Designing a nanobody against DNA topoisomerase IV

The target is DNA topoisomerase IV from Bacteroidota, and the sequence may represent only one domain. Its binding site is a surface of beta strands and neighbouring loops, with hydrophobic side chains set among polar ones.

Target sequence: MKKLLILPLLLLLASCYNQERNCKDFKTGKFTFTQVIDSVQKTSTFERSENLQIETFEGKTDTASVRWVNDCECVLQKLNPKNMQEKKSISMRIVTTKKNTYTFEYSYVGEAKKEKGTVTKID

Starting nanobody (VHH): EVQLVESGGGLVQPGGSLTLSCAASGFIVSTRIMAWYRQAPGKKRELVAFITEEGDTDYMDSVKGRFTISRDNAKNSVYLQMNSLRAEDTAVYYCAAYDSRKSGWSWGQGTLVTVSS

Here is the predicted structure of the unmutated complex.
């Protein structure tokens, strides 16, 4: 009788317990991010250090300062903003981690639209 | 060919000062992100300070207010002024230049800084 009610609860607890993120493994390193734009796969490479992120896409670099507010969330600030929108900070949150990959959400601070993606660590 | 040659490392007492130099050849230092990294025994190499092409600088938290990165375009060189040195600053210090074509850093040979009484 009570065994059926306990089993669903145990599965819930096990699922929640197994959702631990290993965000520290992704604070630094070299990474790739691939997305599909207009049915074309596009890949960028970025390197993250403790307080600097350098992204390279099609031979061009873009730089941002990085400030971690906890193990899984950071604020990015573009160092060479071209306009007022690029002067806005980006909030980035690691949502899940698995081996050498993580999923993330980001948004410009003060804007409701969030973007999602998956990143692979290559070193 | 890109070359980076560090100098100025040595033995210094806690609270002391040291200036590291990085002489670059094969490129103009103002055309790349330049950085100092350090690696202590048994630790990962970590970013200490950087200077962008535009001259923007930043530092790791533990050295902020003690270390200053600077650039001398006439000498094609980058410097790290290290003040108020601590035992924790003991490491091999590396000059690095970012190369967008290979999406990575070019490294110098390193210069050893030892902070010990």
């Amino acid at each position: 009788m009570k065994k059926l009610l306990i089993l669903p609860l145990l599965l819930l607890l096990a699922s929640c317990y197994n959702q631990e993120r290993n965000c520290k493994d992704f604070k630094t390193g070299k990474f790739t991010f691939t997305q599909v734009i207009d049915s074309v796969q596009k890949t960028s490479t970025f390197e993250r250090s403790e307080n600097l992120q350098i992204e390279t896409f099609e031979g061009k670099t873009d730089t941002a300062s990085v400030r971690w507010v906890n193990d899984c969330e950071c604020v990015l600030q573009k160092l060479n903003p071209k306009n007022m929108q690029e002067k806005k900070s980006i909030s980035m949150r690691i949502v899940t981690t698995k081996k050498n990959t993580y999923t993330f959400e980001y948004s410009y601070v003060g804007e409701a639209k969030k973007e999602k993606g998956t990143v692979t660590k290559i070193d | 060919e890109v070359q980076l040659v560090e100098s100025g490392g040595g033995l210094v007492q806690p609270g002391g000062s040291l200036t590291l130099s990085c002489a670059a050849s094969g490129f103009i230092v103002s055309t790349r992100i330049m950085a100092w990294y350090r690696q202590a025994p048994g630790k990962k190499r970590e970013l200490v300070a950087f200077i962008t092409e535009e001259g923007d600088t930043d530092y790791m938290d533990s050295v902020k207010g003690r270390f200053t990165i600077s650039r001398d375009n006439a000498k094609n060189s980058v410097y790290l002024q290290m003040n108020s040195l601590r035992a924790e600053d003991t490491a091999v210090y590396y000059c690095a230049a970012y190369d967008s074509r290979k999406s990575g850093w070019s490294w110098g040979q390193g210069t050893l800084v030892t902070v010990s009484s």

Numbering is sequential along each chain and follows no antibody scheme. All structures and effects on binding are computational judgments from a model of the interface, and none is measured. Each variant edits the working design, the best nanobody so far.

1. I33V+D56N+Y98W alters binder Ile33, which rests on target Ile54 and Thr63; Asp56, which grazes target Leu79 and Asn80; and Tyr98, which also meets Ile54. Predicted binding is stronger, and this becomes the working design. Val33 keeps only Ile54, Asn56 hydrogen-bonds to the Leu79 backbone, and Trp98 spans target Glu47, Ile54 and Thr61, bonding to the last. The broad indole and its NH donor plausibly suit this partly polar surface, though no edit is isolated.

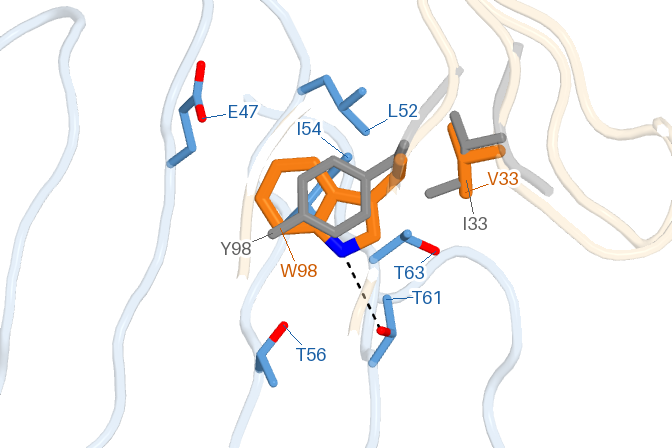
Y98W and I33V near target Glu47, Ile54, Thr61 and Thr63, with old side chains gray, new ones orange and target residues blue. The close-ups each come from a single predicted structure, whose polar contacts are dashed; some don't hold up in repeat predictions, and the text doesn't count them.

2. T57I+W98Y+S100D replaces binder Trp98 along with Thr57, which has no lasting contact, and Ser100, which skims target Thr56, Gly59 and Thr61. The combination is predicted to be neutral and is not kept. Tyr98 holds target Glu47 and Ile54 but loses Thr61, while the other edits add no direct contacts. A large aromatic ring may matter more here than the hydrogen bond.

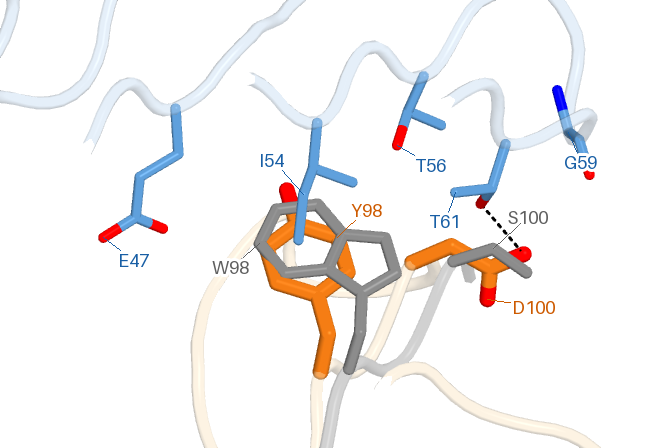
W98Y and S100D near target Glu47, Ile54 and Thr61.

3. F50M+S100T changes binder Phe50, which lies against target Leu52 and Leu79, and the lightly engaged Ser100. Predicted affinity falls, so the working design stands. Met50 keeps both leucines and adds target Thr63, and Thr100 meets target Gly59 and bonds to Thr61. Contacts shift elsewhere, with binder Val33 leaving target Ile54 and binder Leu47 leaving target Ser49. Losing the rigid ring may unsettle the surrounding fit.

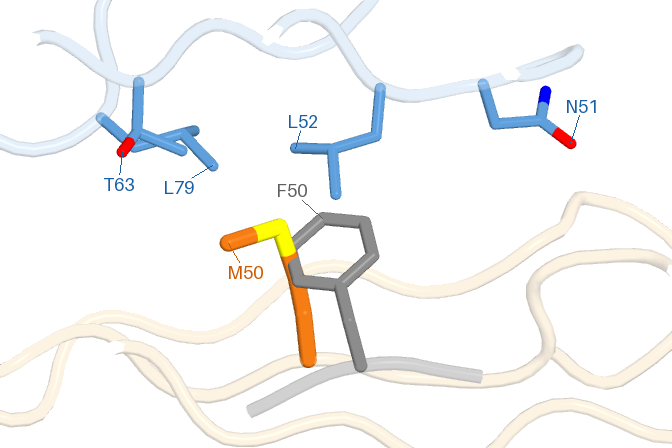
F50M beside target Leu52, Thr63 and Leu79.

4. E54T+W98H+G104N edits binder Glu54, hydrogen-bonded to target Asn80; Trp98, spread across target Glu47, Ile54 and Thr61; and Gly104, which lacks a stable partner. The variant is predicted to bind much more weakly and is dropped. Thr54 preserves the Asn80 contacts and Asn104 grazes target Lys30, but His98 retains only Ile54. Its smaller ring probably covers too little of the strands.

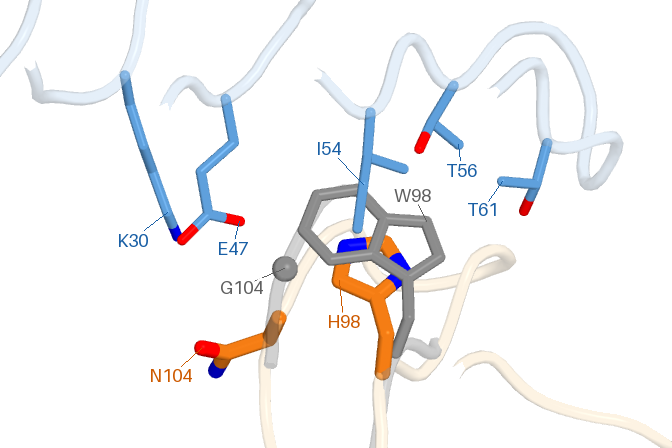
W98H and G104N near target Lys30, Glu47, Ile54 and Thr61.

5. E54G+S100T+S103A changes binder Glu54, on target Asn80; the loosely placed Ser100; and Ser103, which touches target Thr45 and makes a backbone hydrogen bond with target Lys30. Predicted affinity rises, and all three edits are carried forward. Gly54 releases Asn80, Ala103 moves onto target Thr56, and Thr100 fits against target Gly59 and Lys60 while bonding to Thr61. Threonine offers both a methyl and a hydroxyl, and this new packing may outweigh the polar contacts lost.

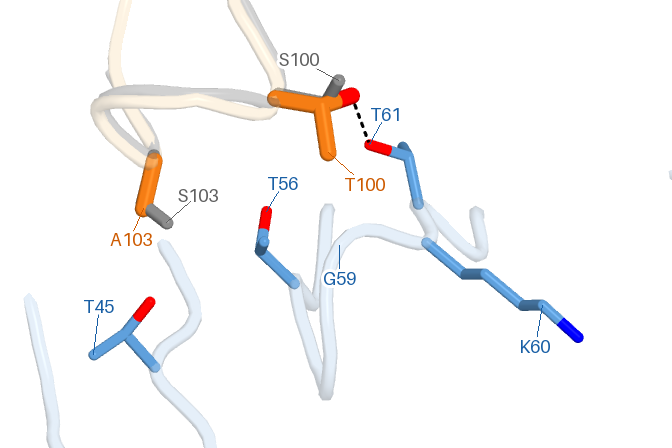
S100T and S103A near target Thr56, Gly59, Lys60 and Thr61.

6. V33G+T100G+A103N replaces binder Val33, on target Ile54; Thr100, on target Gly59 through Thr61; and Ala103, on target Thr56. The set is predicted to be strongly deleterious and is discarded. Asn103 adds a bond to the Thr56 backbone, but neither glycine holds the target firmly. The missing side chains likely cost more than that bond returns.

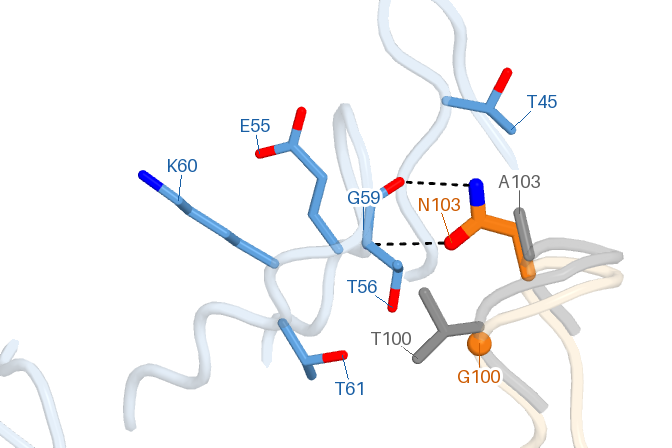
A103N and T100G near target Thr56, Gly59, Lys60 and Thr61.

7. I28P+E53P replaces binder Ile28 and Glu53, neither in sustained contact with the target. The variant is predicted to bind more tightly and becomes the working design. The prolines also lack partners, so contacts do not explain the gain. One possibility is that they stiffen their loops in a useful shape.

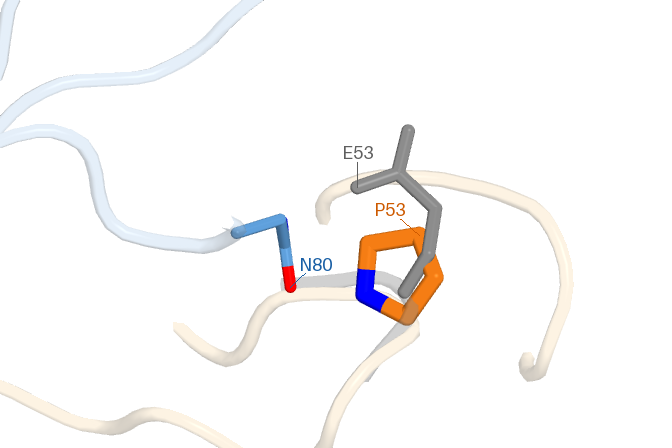
E53P with target Asn80.

8. F50Q+N56F+G104E alters binder Phe50, on target Leu52 and Leu79; Asn56, now resting against Leu79; and the unengaged Gly104. Predicted binding is far weaker, and the edits are rejected. No reliable pose emerges from which to read contacts. Polar glutamine may suit the leucines poorly, but either other edit could contribute.

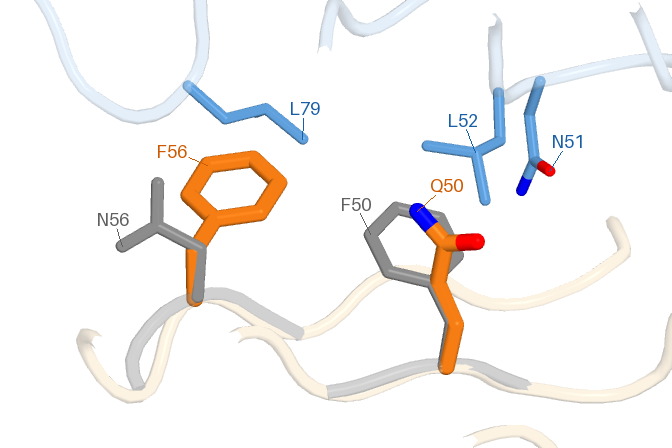
F50Q and N56F, laid onto the working design's pose, near target Asn51, Leu52 and Leu79.

9. D58E+A103D changes binder Asp58, which brushes target Asn51, and Ala103, on target Thr56. Predicted affinity falls, and neither edit is kept. Glu58 reaches target Ser65, and Asp103 hydrogen-bonds to target Thr45 and Thr56, with a backbone bond to Lys30. However, binder Thr100 loses target Lys60. The new bonds may not repay that loss and the cost of stripping water from a carboxylate.

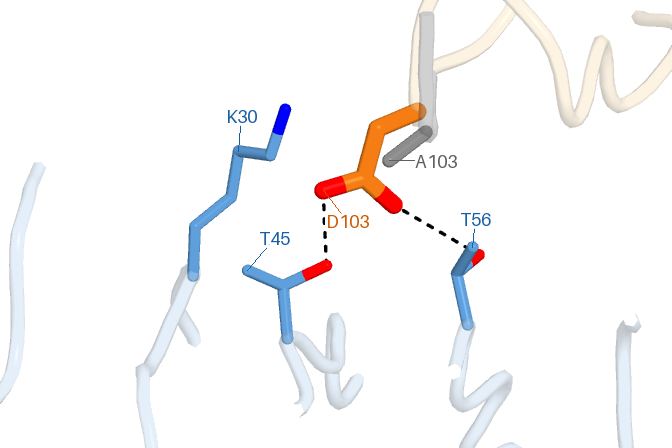
A103D beside target Lys30, Thr45 and Thr56.

10. V33W+F50I+Y59S edits binder Val33, on target Ile54; Phe50, on the target's leucine pair; and Tyr59, joined to target Asn51 by a backbone hydrogen bond. Predicted binding is much weaker, leaving the working design unchanged. Trp33 trades Ile54 for target Thr61 and Thr63, Ile50 loses target Leu79, and Ser59 only grazes Asn51. Poorer coverage of the hydrophobic residues is a likely cause.

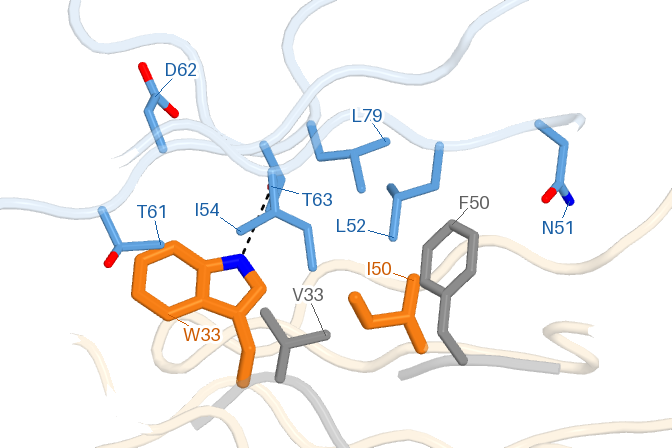
V33W and F50I near target Leu52, Ile54, Thr61, Thr63 and Leu79.

11. Y59T+W98Y+W105K replaces three binder aromatics: Tyr59, at target Asn51; Trp98, across the strands; and Trp105, which bonds to target Glu47 and leans on Ile54. Predicted affinity falls sharply, and the variant is set aside. Its placement is too uncertain to assign contacts. Because Tyr98 is tolerated in variant 2, suspicion falls more on the other two edits.

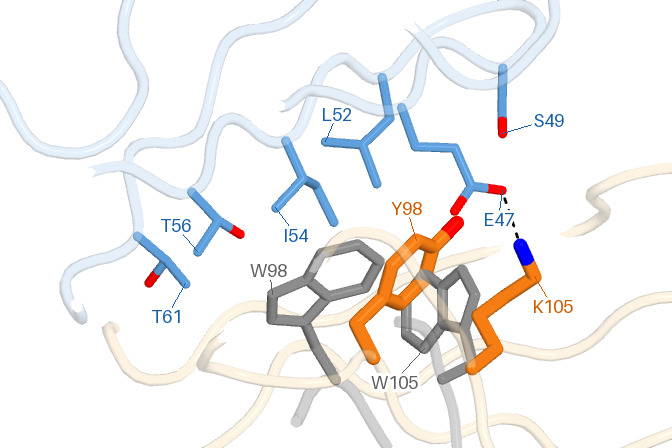
W98Y and W105K with target Glu47, Ile54 and Thr61.

12. D58L+Y59F+T100G changes binder Asp58 and Tyr59, both at target Asn51, and Thr100, on target Gly59 through Thr61. The edits are predicted to be strongly deleterious and go no further. Leu58 touches target Asn51 and Ser65, and Phe59 preserves the backbone bond. Gly100 gives up threonine's packing and hydrogen bond, the likeliest explanation.

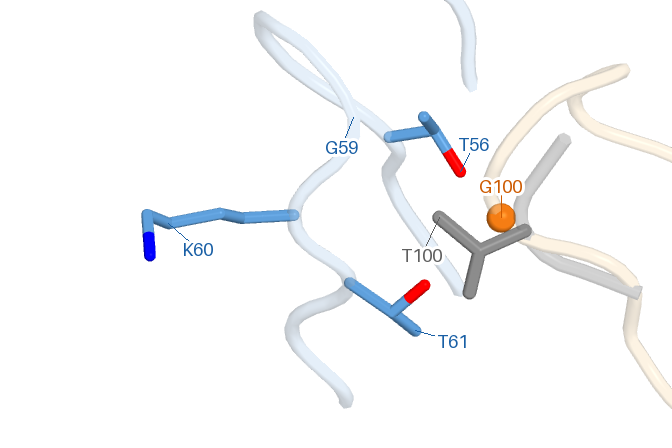
T100G near target Gly59, Lys60 and Thr61.

13. D58S+T100S+G104R again alters binder Asp58, near target Asn51, and Thr100, bonded to target Thr61, along with the unengaged Gly104. This variant is predicted to bind far more weakly and is not retained. Ser58 bonds to Asn51, and Ser100 bonds to the target Gly59 backbone but loses threonine's contacts. Arg104 brushes target Lys30, so both the missing methyl and the neighbouring positive charges may contribute.

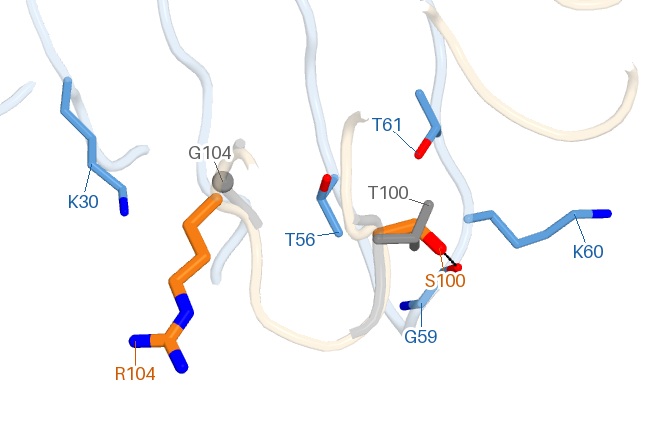
T100S and G104R near target Lys30, Gly59 and Thr61.

14. F50I+D58S+Y59V replaces binder Phe50, on target Leu52 and Leu79, and binder Asp58 and Tyr59, beside target Asn51. Predicted affinity falls steeply, and the working design stands. Ile50 touches both leucines and Ser58 reaches Leu79, but Val59 loses the Asn51 bond and binder Thr100 slips off target Lys60. Branched side chains may seat the binder less well than the flat rings do.

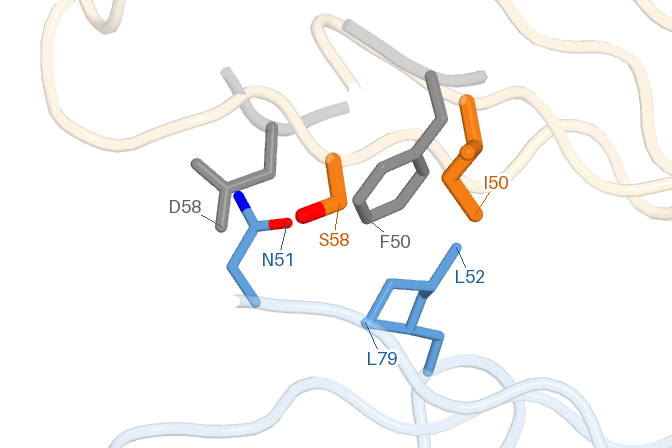
F50I and D58S near target Asn51, Leu52 and Leu79.

15. P28T+R101S+K102I edits binder Pro28, Arg101 and Lys102, none of which consistently meets the target. Predicted binding is about the same, and the edits are not adopted. The replacements are equally unengaged, which probably explains the tolerance and suggests that Pro28 is dispensable.

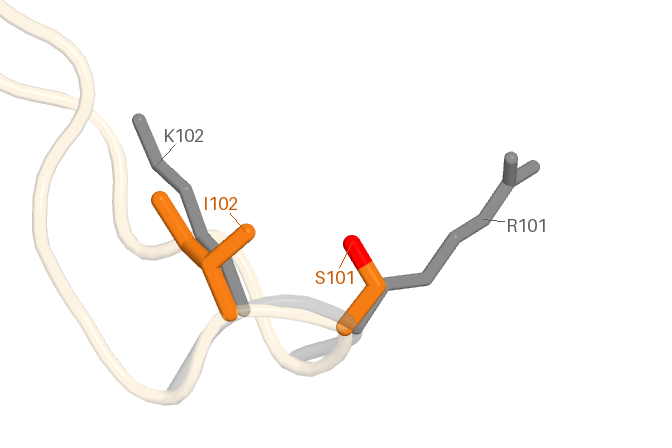
K102I and R101S, with no target residue close enough to draw.

16. F50H+G54F+W105Y changes binder Phe50, on the target leucines; Gly54, just touching target Asn80; and Trp105, on target Glu47 and Ile54. Predicted binding is far weaker, and the variant is dropped. Without a dependable pose, the cause is uncertain. Polar histidine, bulky phenylalanine or the loss of the indole could each disturb the fit.

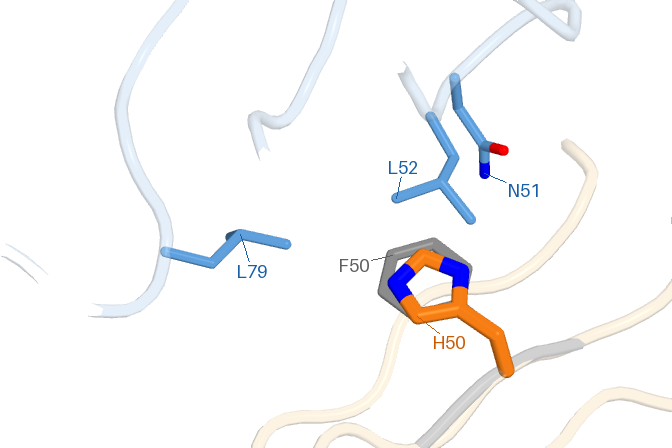
F50H, laid onto the working design's pose, near target Asn51, Leu52 and Leu79.

The best design is variant 7, carrying I28P+I33V+E53P+E54G+D56N+Y98W+S100T+S103A. It is predicted to bind far more tightly than the starting nanobody, with moderate confidence in the modelled interface.

Final sequence: EVQLVESGGGLVQPGGSLTLSCAASGFPVSTRVMAWYRQAPGKKRELVAFITPGGNTDYMDSVKGRFTISRDNAKNSVYLQMNSLRAEDTAVYYCAAWDTRKAGWSWGQGTLVTVSS

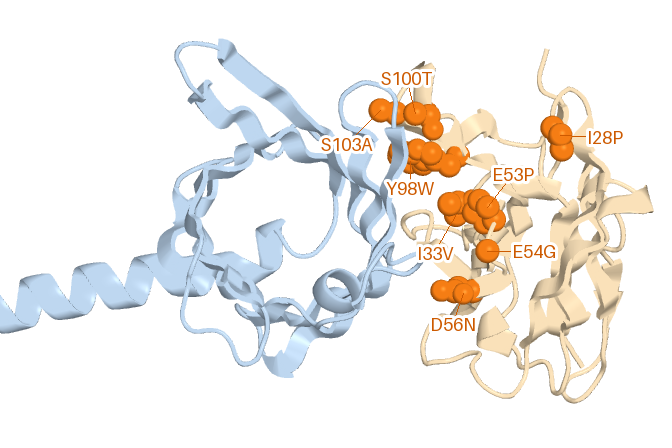
The final complex, with the target pale blue, the binder pale orange and side chains that differ from the start as orange spheres.

The predictions favor aromatic coverage of the target's hydrophobic residues. Binder Phe50 covers target Leu52 and Leu79, flanked by binder Leu47 and Asn56. Target Ile54 is best met by binder Val33, Trp105 and a large ring at position 98, either tryptophan or apparently tyrosine, with both rings also engaging target Glu47. Around this centre, the favored binder residues are Thr100, for packing and a hydrogen bond along target Gly59 through Thr61; small Ala103, against target Thr56; and Tyr59, with its backbone bond to target Asn51. Binder Pro53 and Gly54 may help through loop shape, while positions 28, 101 and 102 appear tolerant.

The predictions disfavor replacing binder Phe50, Tyr59 or Trp105, shrinking Thr100, and placing histidine at 98, aspartate at 103, or glycine or tryptophan at 33. Every variant that enlarges binder Gly104 also fares poorly. These preferences are inferred from combined edits, but together they suggest that extra hydrogen bonds seldom make up for lost packing on this target.